Biochemist: The target is a Nif11-like leader peptide family natural product from Acidobacteriota, possibly just one domain of it: MSQRSVEILIGRLMTDEQFRDQFVGDRLQAIEGFLQSGYELTETEIAALRQTSTALWAEAAEQLDPRLRKASFTR

The starting binder is a nanobody, numbered sequentially along its chain: QVQLQESGGGLVQPGGSLRLSCAASGRTSGTVASSWFRQAPGKEREFVATAFVHTGGKFYADSVQGRFTVSRDNAKNTVYLQMNSLKPEDTAVYYCAILSLLSDGRLPSYWGQGTQVTVSS

Folding the sequences together gives this model.
């Protein structure tokens, strides 16, 4: 259930360069903006996202189709 | 702790197909994503594909899009990579990785040992 939002956020780290840059630069603000978009995260999920490394997902982003980098998670 | 075991690698001719499996054991209930990466000798590791557990979202490296399909069997805690239309440049060690959300607020990644895929005439 709430893991769907975590999955959507991770997917955006892979596909959305602007969101990824925000997440690296000001992670708390990026998470807050994500929540304001209408997604729900538990306190445990927020804690996990605040502490997690983005290096792996940045590696993934380098290899994805450019259209997917700008598209929503559902594409 | 989660342990991952890849299988299904081997030698195949160009244009051929292989199906890789990655069986997960241990504490698998928190799995968020299952991914495949690969590394050829002398090259940096590169992303191949990811399957998300709950949303069902799937993502592929540009170089494999349309040829590879990632899937999961949740009952078996196993992720697959169906590789079709294989090319010599697909030759690499293929690694399975999973991202897990733990109840204490960690998001660790776990990695398998790799399985060799060789595409050669």
């Amino acid at each position: 259930m709430s893991q769907r939002s975590v999955e959507i956020l991770i997917g955006r780290l892979m596909t959305d360069e602007q969101f990824r840059d925000q997440f690296v630069g000001d992670r708390l603000q990026a998470i807050e903006g994500f929540l304001q978009s209408g997604y729900e995260l538990t306190e445990t999920e927020i804690a996990a996202l605040r502490q997690t490394s983005t290096a792996l997902w940045a590696e993934a982003a380098e290899q994805l189709d450019p259209r997917l980098r700008k598209a929503s998670f559902t594409r | 702790q989660v342990q991952l075991q890849e299988s299904g690698g081997g030698l195949v001719q160009p244009g051929g197909s292989l199906r890789l499996s990655c069986a997960a054991s241990g504490r698998t209930s928190g799995t968020v994503a299952s991914s495949w990466f690969r590394q050829a000798p002398g090259k940096e590791r590169e992303f191949v594909a990811t399957a998300f557990v709950h949303t069902g979202g799937k993502f592929y490296a540009d170089s494999v899009q349309g040829r590879f399909t990632v899937s999961r069997d949740n009952a078996k805690n196993t992720v697959y990579l169906q590789m079709n239309s294989l090319k010599p440049e697909d030759t690499a060690v293929y690694y399975c990785a999973i991202l897990s959300l733990l109840s204490d607020g960690r998001l660790p990644s776990y990695w398998g040992q790799g399985t060799q895929v060789t595409v050669s005439s």

Structural biologist: All structures and changes in binding here are computed predictions, not laboratory measurements.

Biochemist: What happens with alanine in place of Leu107, in the binder's CDR3?

Structural biologist: The leucine rests against the target's Thr52. With alanine, predicted binding is weaker. The methyl group meets target Ala48 instead, and binder Leu101 picks up target Val6, but this apparently cannot replace the longer side chain.

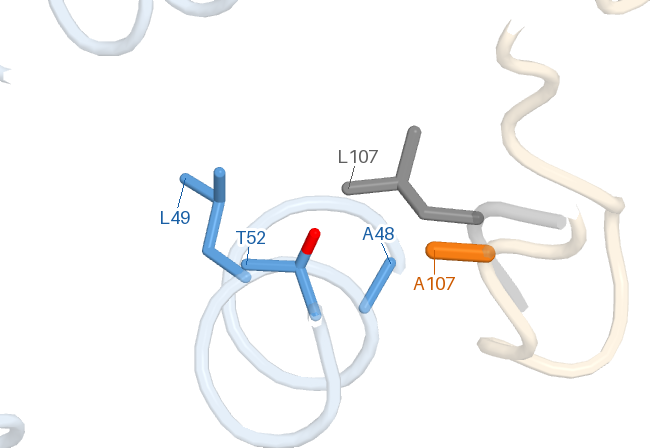
Alanine in place of Leu107 near target Ala48, Leu49 and Thr52, with the old side chain gray, the new one orange and target residues blue. Here and below, any dashes link polar atoms that lie close in one sampled model; the text counts only contacts that most of the models share.

Biochemist: And tryptophan in place of Ser35, in CDR1?

Structural biologist: The serine only grazes target Trp57. Computed binding stays about level. The new ring lies against target Ile10, Met14 and Leu56, and binder Thr50 and Ser109 gain contacts, while binder Ala61 loses target Gln63. More contact does not automatically improve a design.

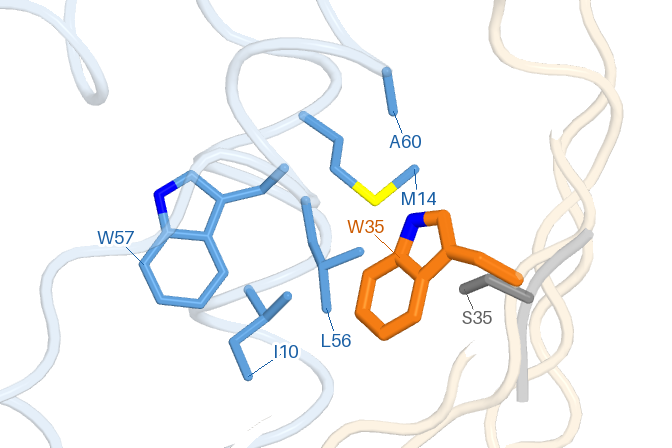
Tryptophan in place of Ser35, with target Ile10, Met14, Leu56 and Trp57.

Biochemist: What about serine in place of Thr55, in CDR2?

Structural biologist: The threonine packs against target Arg4 and Glu7, and hydrogen-bonds to Glu7 through both side chain and backbone. The predicted effect is negative. Serine keeps the hydrogen bonds but loses the packing, which suggests that threonine's methyl group matters.

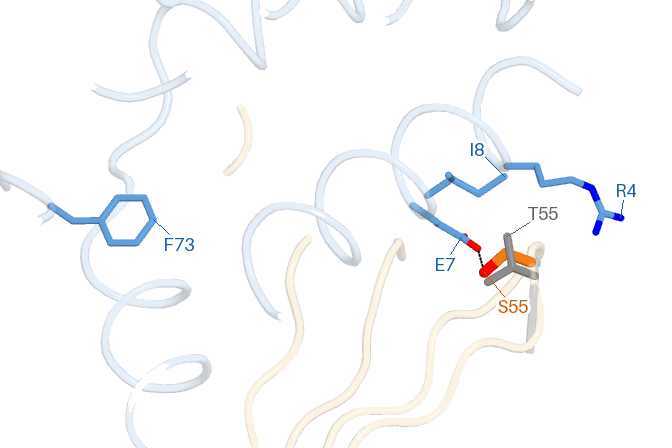
Serine in place of Thr55, with target Arg4, Glu7 and Ile8.

Biochemist: Further along CDR2, how does methionine in place of Phe59 fare?

Structural biologist: The ring covers target Met14, Thr15 and Leu64. Predicted binding is essentially unchanged. Methionine trades Leu64 for the target's Gly11, while binder Phe52 loses touch with Met14. A flexible hydrophobic chain seems an adequate substitute here.

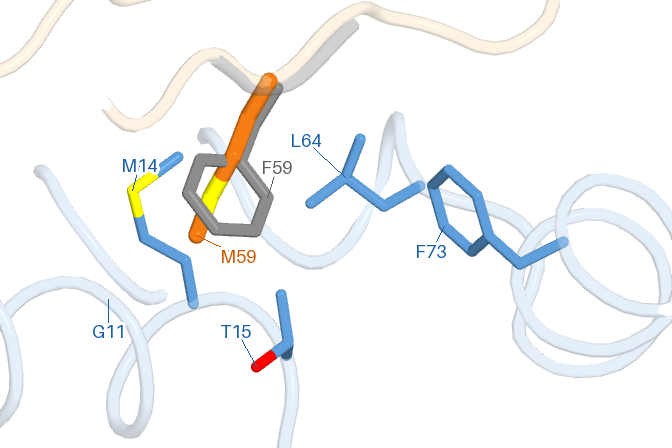
Methionine in place of Phe59, with target Gly11, Met14, Thr15 and Leu64.

Biochemist: Suppose we put tyrosine in place of Thr50, also in CDR2?

Structural biologist: The threonine sits just within reach of target Met14 and Trp57. Computed binding goes down sharply. Yet tyrosine packs against target Met14, Leu56 and Ala60 and hydrogen-bonds to Leu56's backbone, and binder Leu99 also gains Leu56. These contacts do not explain the drop, though the bulky ring may crowd the interface.

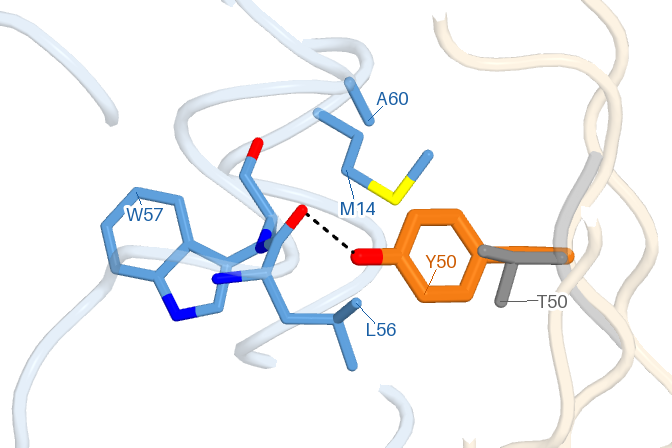
Tyrosine in place of Thr50, with target Met14, Leu56, Trp57 and Ala60.

Biochemist: What does methionine in place of the binder's Phe52 do?

Structural biologist: This CDR2 ring lies along a target helix, over Glu7, Ile10, Gly11 and Met14. The edit is expected to hurt. Methionine retains only Glu7 and Ile10, and binder Val53 loses its backbone hydrogen bond to Glu7. A flat ring probably fits better over the space left by Gly11, which has no side chain.

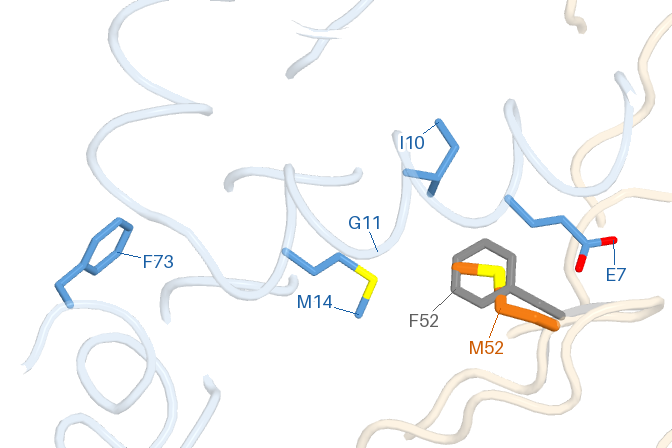
Methionine in place of Phe52, with target Glu7, Ile10, Gly11 and Met14.

Biochemist: And isoleucine in place of Phe52?

Structural biologist: That replaces the same ring over the helix. Predicted binding is much weaker, and the binder has no reliable placement on the target, so there are no contacts to interpret. A shorter, branched side chain may be unable to cover that surface.

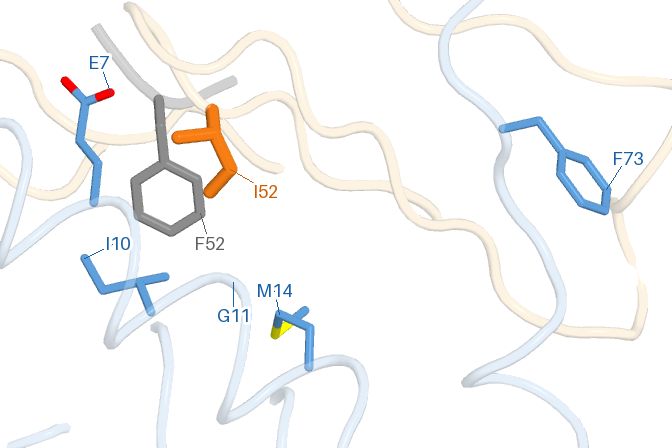
Isoleucine in place of Phe52, with target Glu7, Ile10, Gly11 and Met14.

Biochemist: Back in CDR3, what about asparagine in place of Leu107?

Structural biologist: The running best is still the starting design, with leucine against target Thr52. The predicted effect is strongly negative. Asparagine touches Thr52 and even hydrogen-bonds to it, and binder Leu101 gains target Val6 and Ala48. Perhaps those gains cannot repay the cost of shielding a polar amide from water.

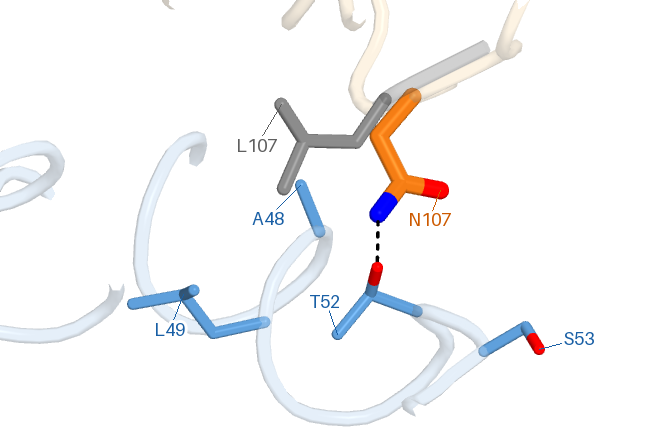
Asparagine in place of Leu107, with target Ala48, Leu49, Thr52 and Ser53.

Biochemist: How about leucine in place of His54, in CDR2?

Structural biologist: The histidine packs against and hydrogen-bonds to target Gln3 and Glu7, while its backbone bonds to Arg4 and Glu7. Computed binding goes up, making this variant the running best. Leucine gives up the side-chain hydrogen bonds, keeps the backbone ones and packs against Gln3 and Arg4. It likely suits the hydrocarbon stretches of those polar side chains.

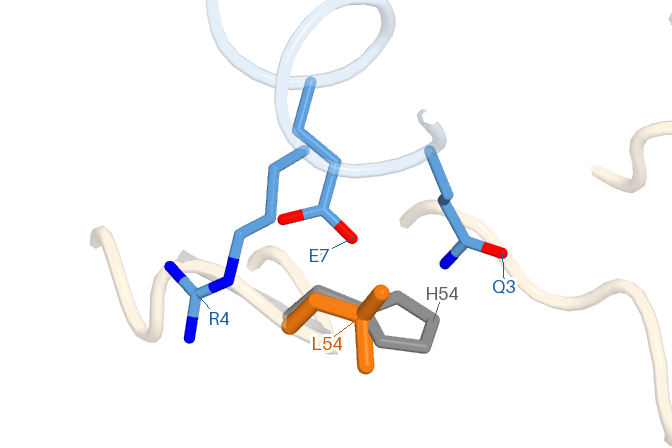
Leucine in place of His54, with target Gln3, Arg4 and Glu7.

Biochemist: With Leu54 carried forward, what comes of tryptophan in place of Phe52?

Structural biologist: The phenylalanine still spans target Glu7, Ile10, Gly11 and Met14. With tryptophan, computed binding falls steeply, and no trustworthy arrangement of the complex emerges. The larger ring may not fit. Alongside methionine and isoleucine, this suggests that the site needs phenylalanine's particular size and shape.

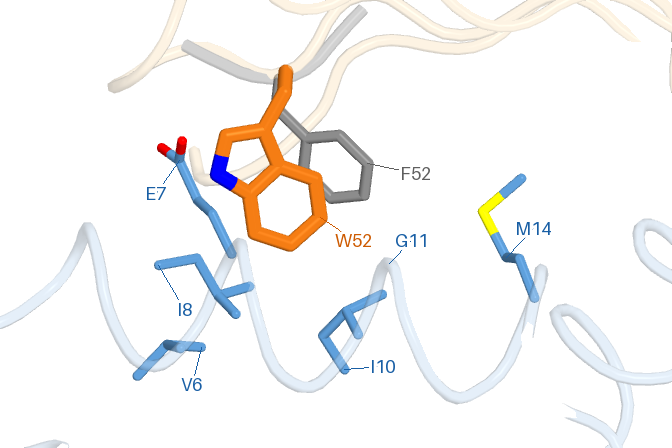
Tryptophan in place of Phe52, laid onto the earlier design's pose, with target Glu7, Ile10, Gly11 and Met14.

Biochemist: And methionine in place of Leu107?

Structural biologist: Again the leucine's partner is target Thr52. The predicted effect is neutral, so leucine stays. Methionine reaches both Thr52 and the target's Ala48. Unlike alanine or asparagine, it is both long and nonpolar, which may be why it can stand in.

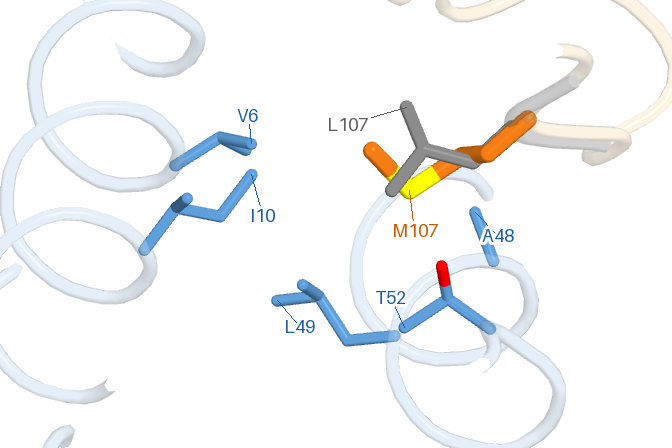
Methionine in place of Leu107, with target Ala48, Leu49 and Thr52.

Biochemist: What about asparagine in place of Ser103, in the same loop?

Structural biologist: The serine merely brushes target Thr44. Computed binding holds about steady. Asparagine makes the same glancing contact, so its amide apparently finds nothing useful to pair with.

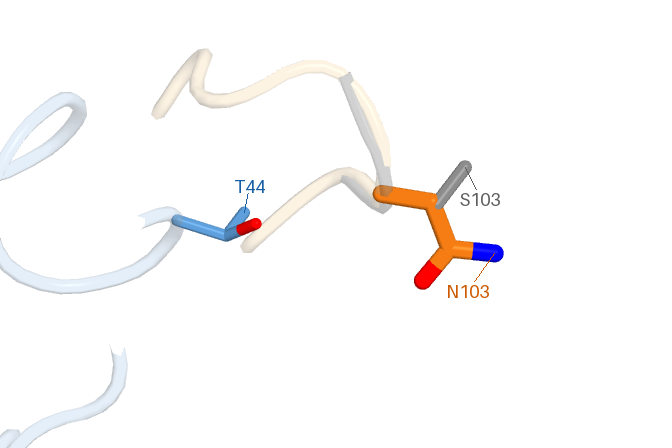
Asparagine in place of Ser103, with target Thr44.

Biochemist: How does valine in place of Leu107 compare?

Structural biologist: It replaces the leucine resting on target Thr52, and is expected to hurt considerably. Valine still touches Thr52, so the contacts alone give no explanation. It is shorter and branches next to the backbone, which might alter the loop's shape. Being hydrophobic does not appear to be enough.

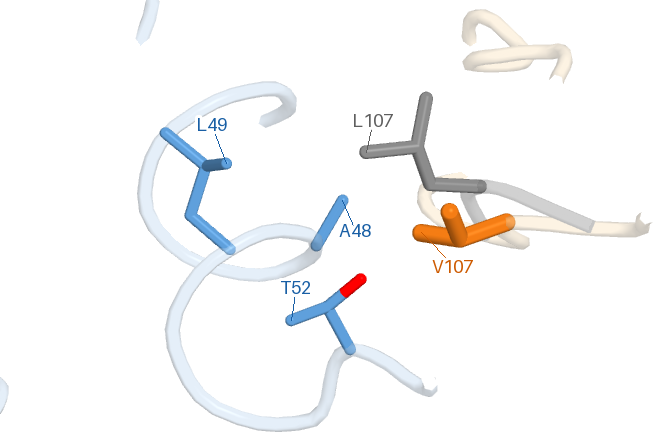
Valine in place of Leu107, with target Ala48, Leu49 and Thr52.

Biochemist: And glycine in place of Ser103?

Structural biologist: This removes the side chain that skims target Thr44. Predicted binding is much the same, and glycine remains only marginally in touch with Thr44. Since both growing and removing it make little difference, this side chain probably contributes little.

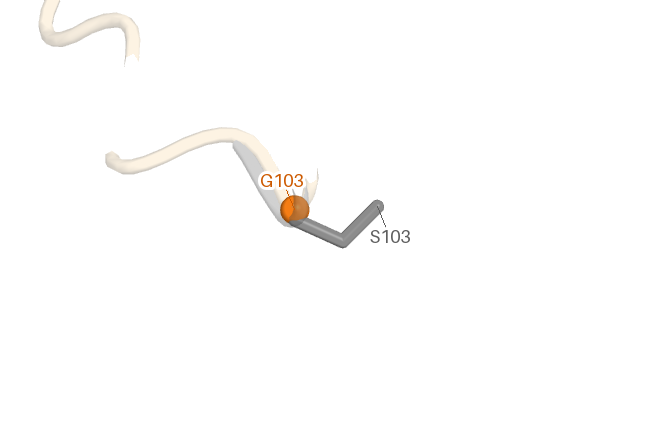
Glycine in place of Ser103, with no target residue close enough to be drawn.

Biochemist: Over in CDR1, what about aspartate in place of Gly30?

Structural biologist: The glycine has only a faint contact with target Gln3. Computed binding goes down. Aspartate makes no consistent contact with the target, leaving the cause unclear. The loop may need glycine's flexibility, or a negative charge may be unwelcome near this acidic target.

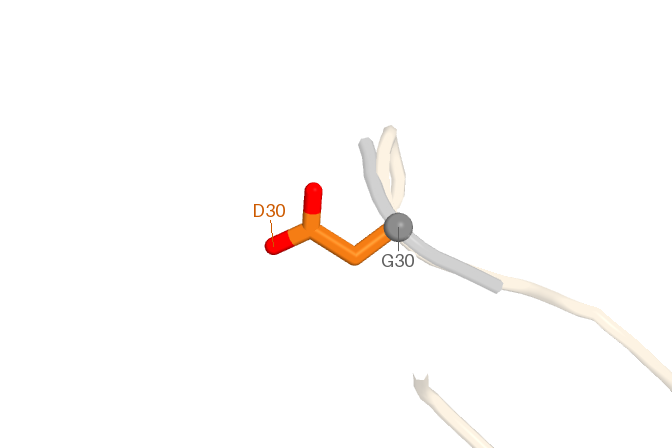
Aspartate in place of Gly30, with no target residue close enough to be drawn.

Biochemist: What happens with alanine in place of Gly105, in CDR3?

Structural biologist: In the running best, this glycine lightly touches target Thr44, Ala47 and Ala48. Predicted binding is stronger with alanine, and the variant becomes the running best. Its methyl group settles against Ala47, plausibly filling a small gap beside that helix, and it may also steady the loop.

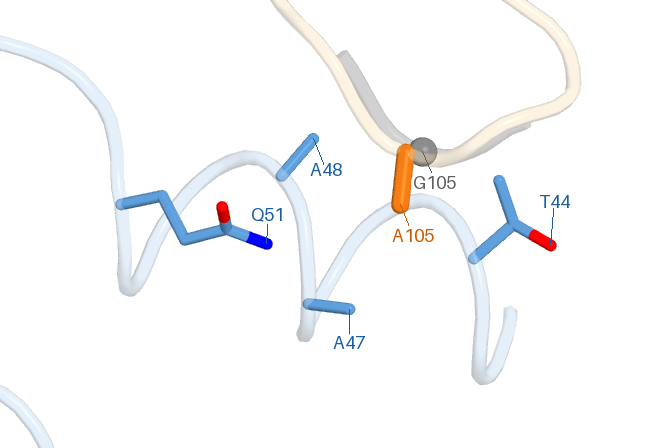
Alanine in place of Gly105, with target Thr44, Ala47, Ala48 and Gln51.

Biochemist: Keeping Leu54 and Ala105, what about asparagine in place of Ser109?

Structural biologist: This CDR3 serine hardly reaches target Leu56. The predicted effect is positive, so the edit joins the running best. Asparagine itself only grazes target Leu56 and Trp57, but binder Val32 and Leu99 regain their starting contacts with target Glu7 and Ile10, respectively. The benefit may be indirect, through how the loops sit.

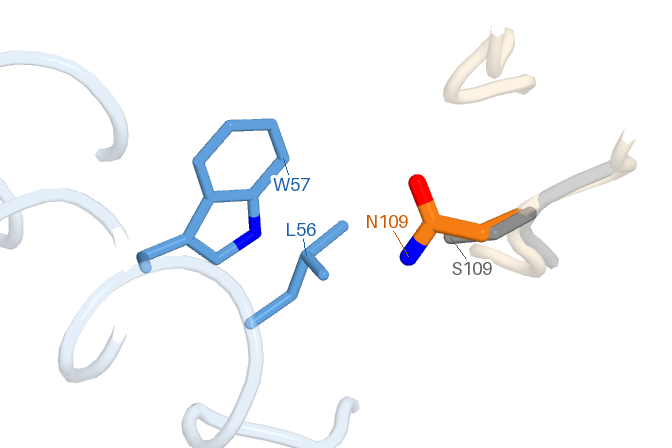
Asparagine in place of Ser109, with target Leu56 and Trp57.

Biochemist: And proline in place of the binder's Leu54?

Structural biologist: The leucine now lies against target Gln3, Arg4 and Glu7, with a backbone hydrogen bond to Glu7. Predicted binding is far weaker, and the binder's position becomes uncertain. Proline lacks the backbone NH that histidine and leucine can offer Glu7, and its rigid ring may also distort CDR2.

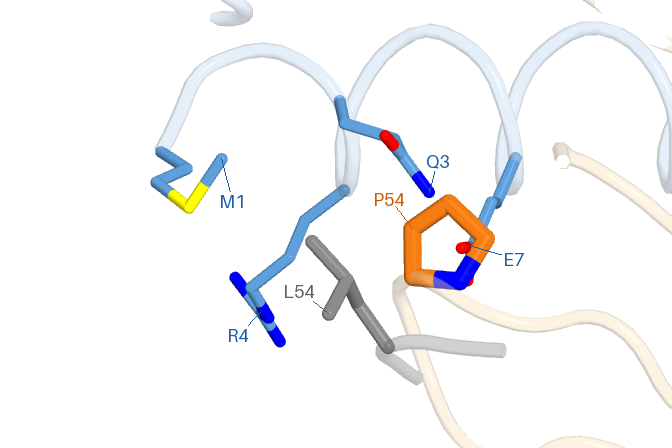
Proline in place of Leu54, laid onto the earlier design's pose, with target Gln3, Arg4 and Glu7.

Biochemist: What does valine in place of Thr50 do?

Structural biologist: The threonine is barely in contact with target Met14 and Trp57. Computed binding shows little change, so threonine stays. Valine, similar in size, packs against Met14. Given the tyrosine result, size seems to matter more here than polarity.

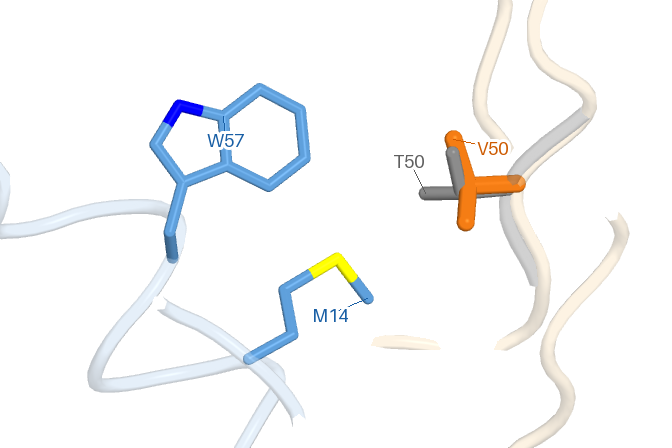
Valine in place of Thr50, with target Met14 and Trp57.

Biochemist: Which design is best overall?

Structural biologist: The one with leucine in place of His54, alanine in place of Gly105 and asparagine in place of Ser109. Its predicted binding is far stronger than the starting design's, and its interface is modelled with confidence.

Its sequence is: QVQLQESGGGLVQPGGSLRLSCAASGRTSGTVASSWFRQAPGKEREFVATAFVLTGGKFYADSVQGRFTVSRDNAKNTVYLQMNSLKPEDTAVYYCAILSLLSDARLPNYWGQGTQVTVSS

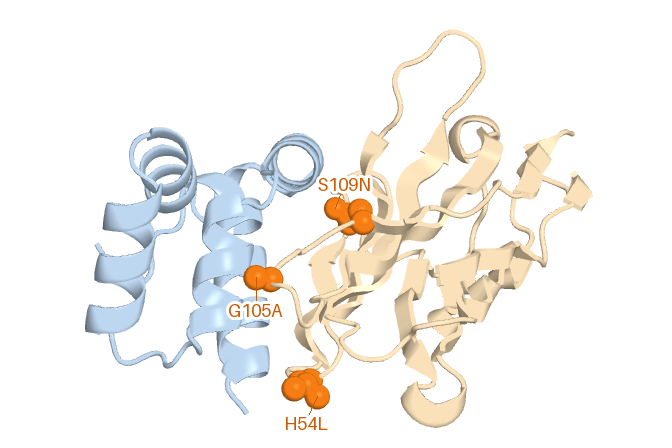
The whole final complex, with the target pale blue, the binder pale orange and the side chains that differ from the start as orange spheres.

Biochemist: So what does this target want from a binder?

Structural biologist: The predictions favor a CDR2 fitted closely to the target's first helix. That means Phe52 over target Ile10, Gly11 and Met14, Leu54 against Gln3 and Arg4, and Thr55 providing both packing and a hydroxyl, with the backbone of binder residues 53 to 55 hydrogen-bonding to target Glu7. Binder position 59 accepts phenylalanine or methionine.

In CDR3, they favor alanine at 105 against target Ala47, leucine or methionine at 107 against target Thr52, and asparagine at 109, while 103 is tolerant. The framework contributes too, though its contacts go untested: binder Phe37 and Trp111 meet target Leu56, Phe47 covers target Met14, Ala60, Gln63 and Leu64, and Arg45 forms a salt bridge with target Glu59.

In the binder, the predictions argue against replacing Phe52, and against proline at 54, serine at 55, a bulky ring at 50, aspartate at 30, and short or polar side chains at 107. Throughout, they favor a well-matched shape over simply adding contacts or hydrogen bonds.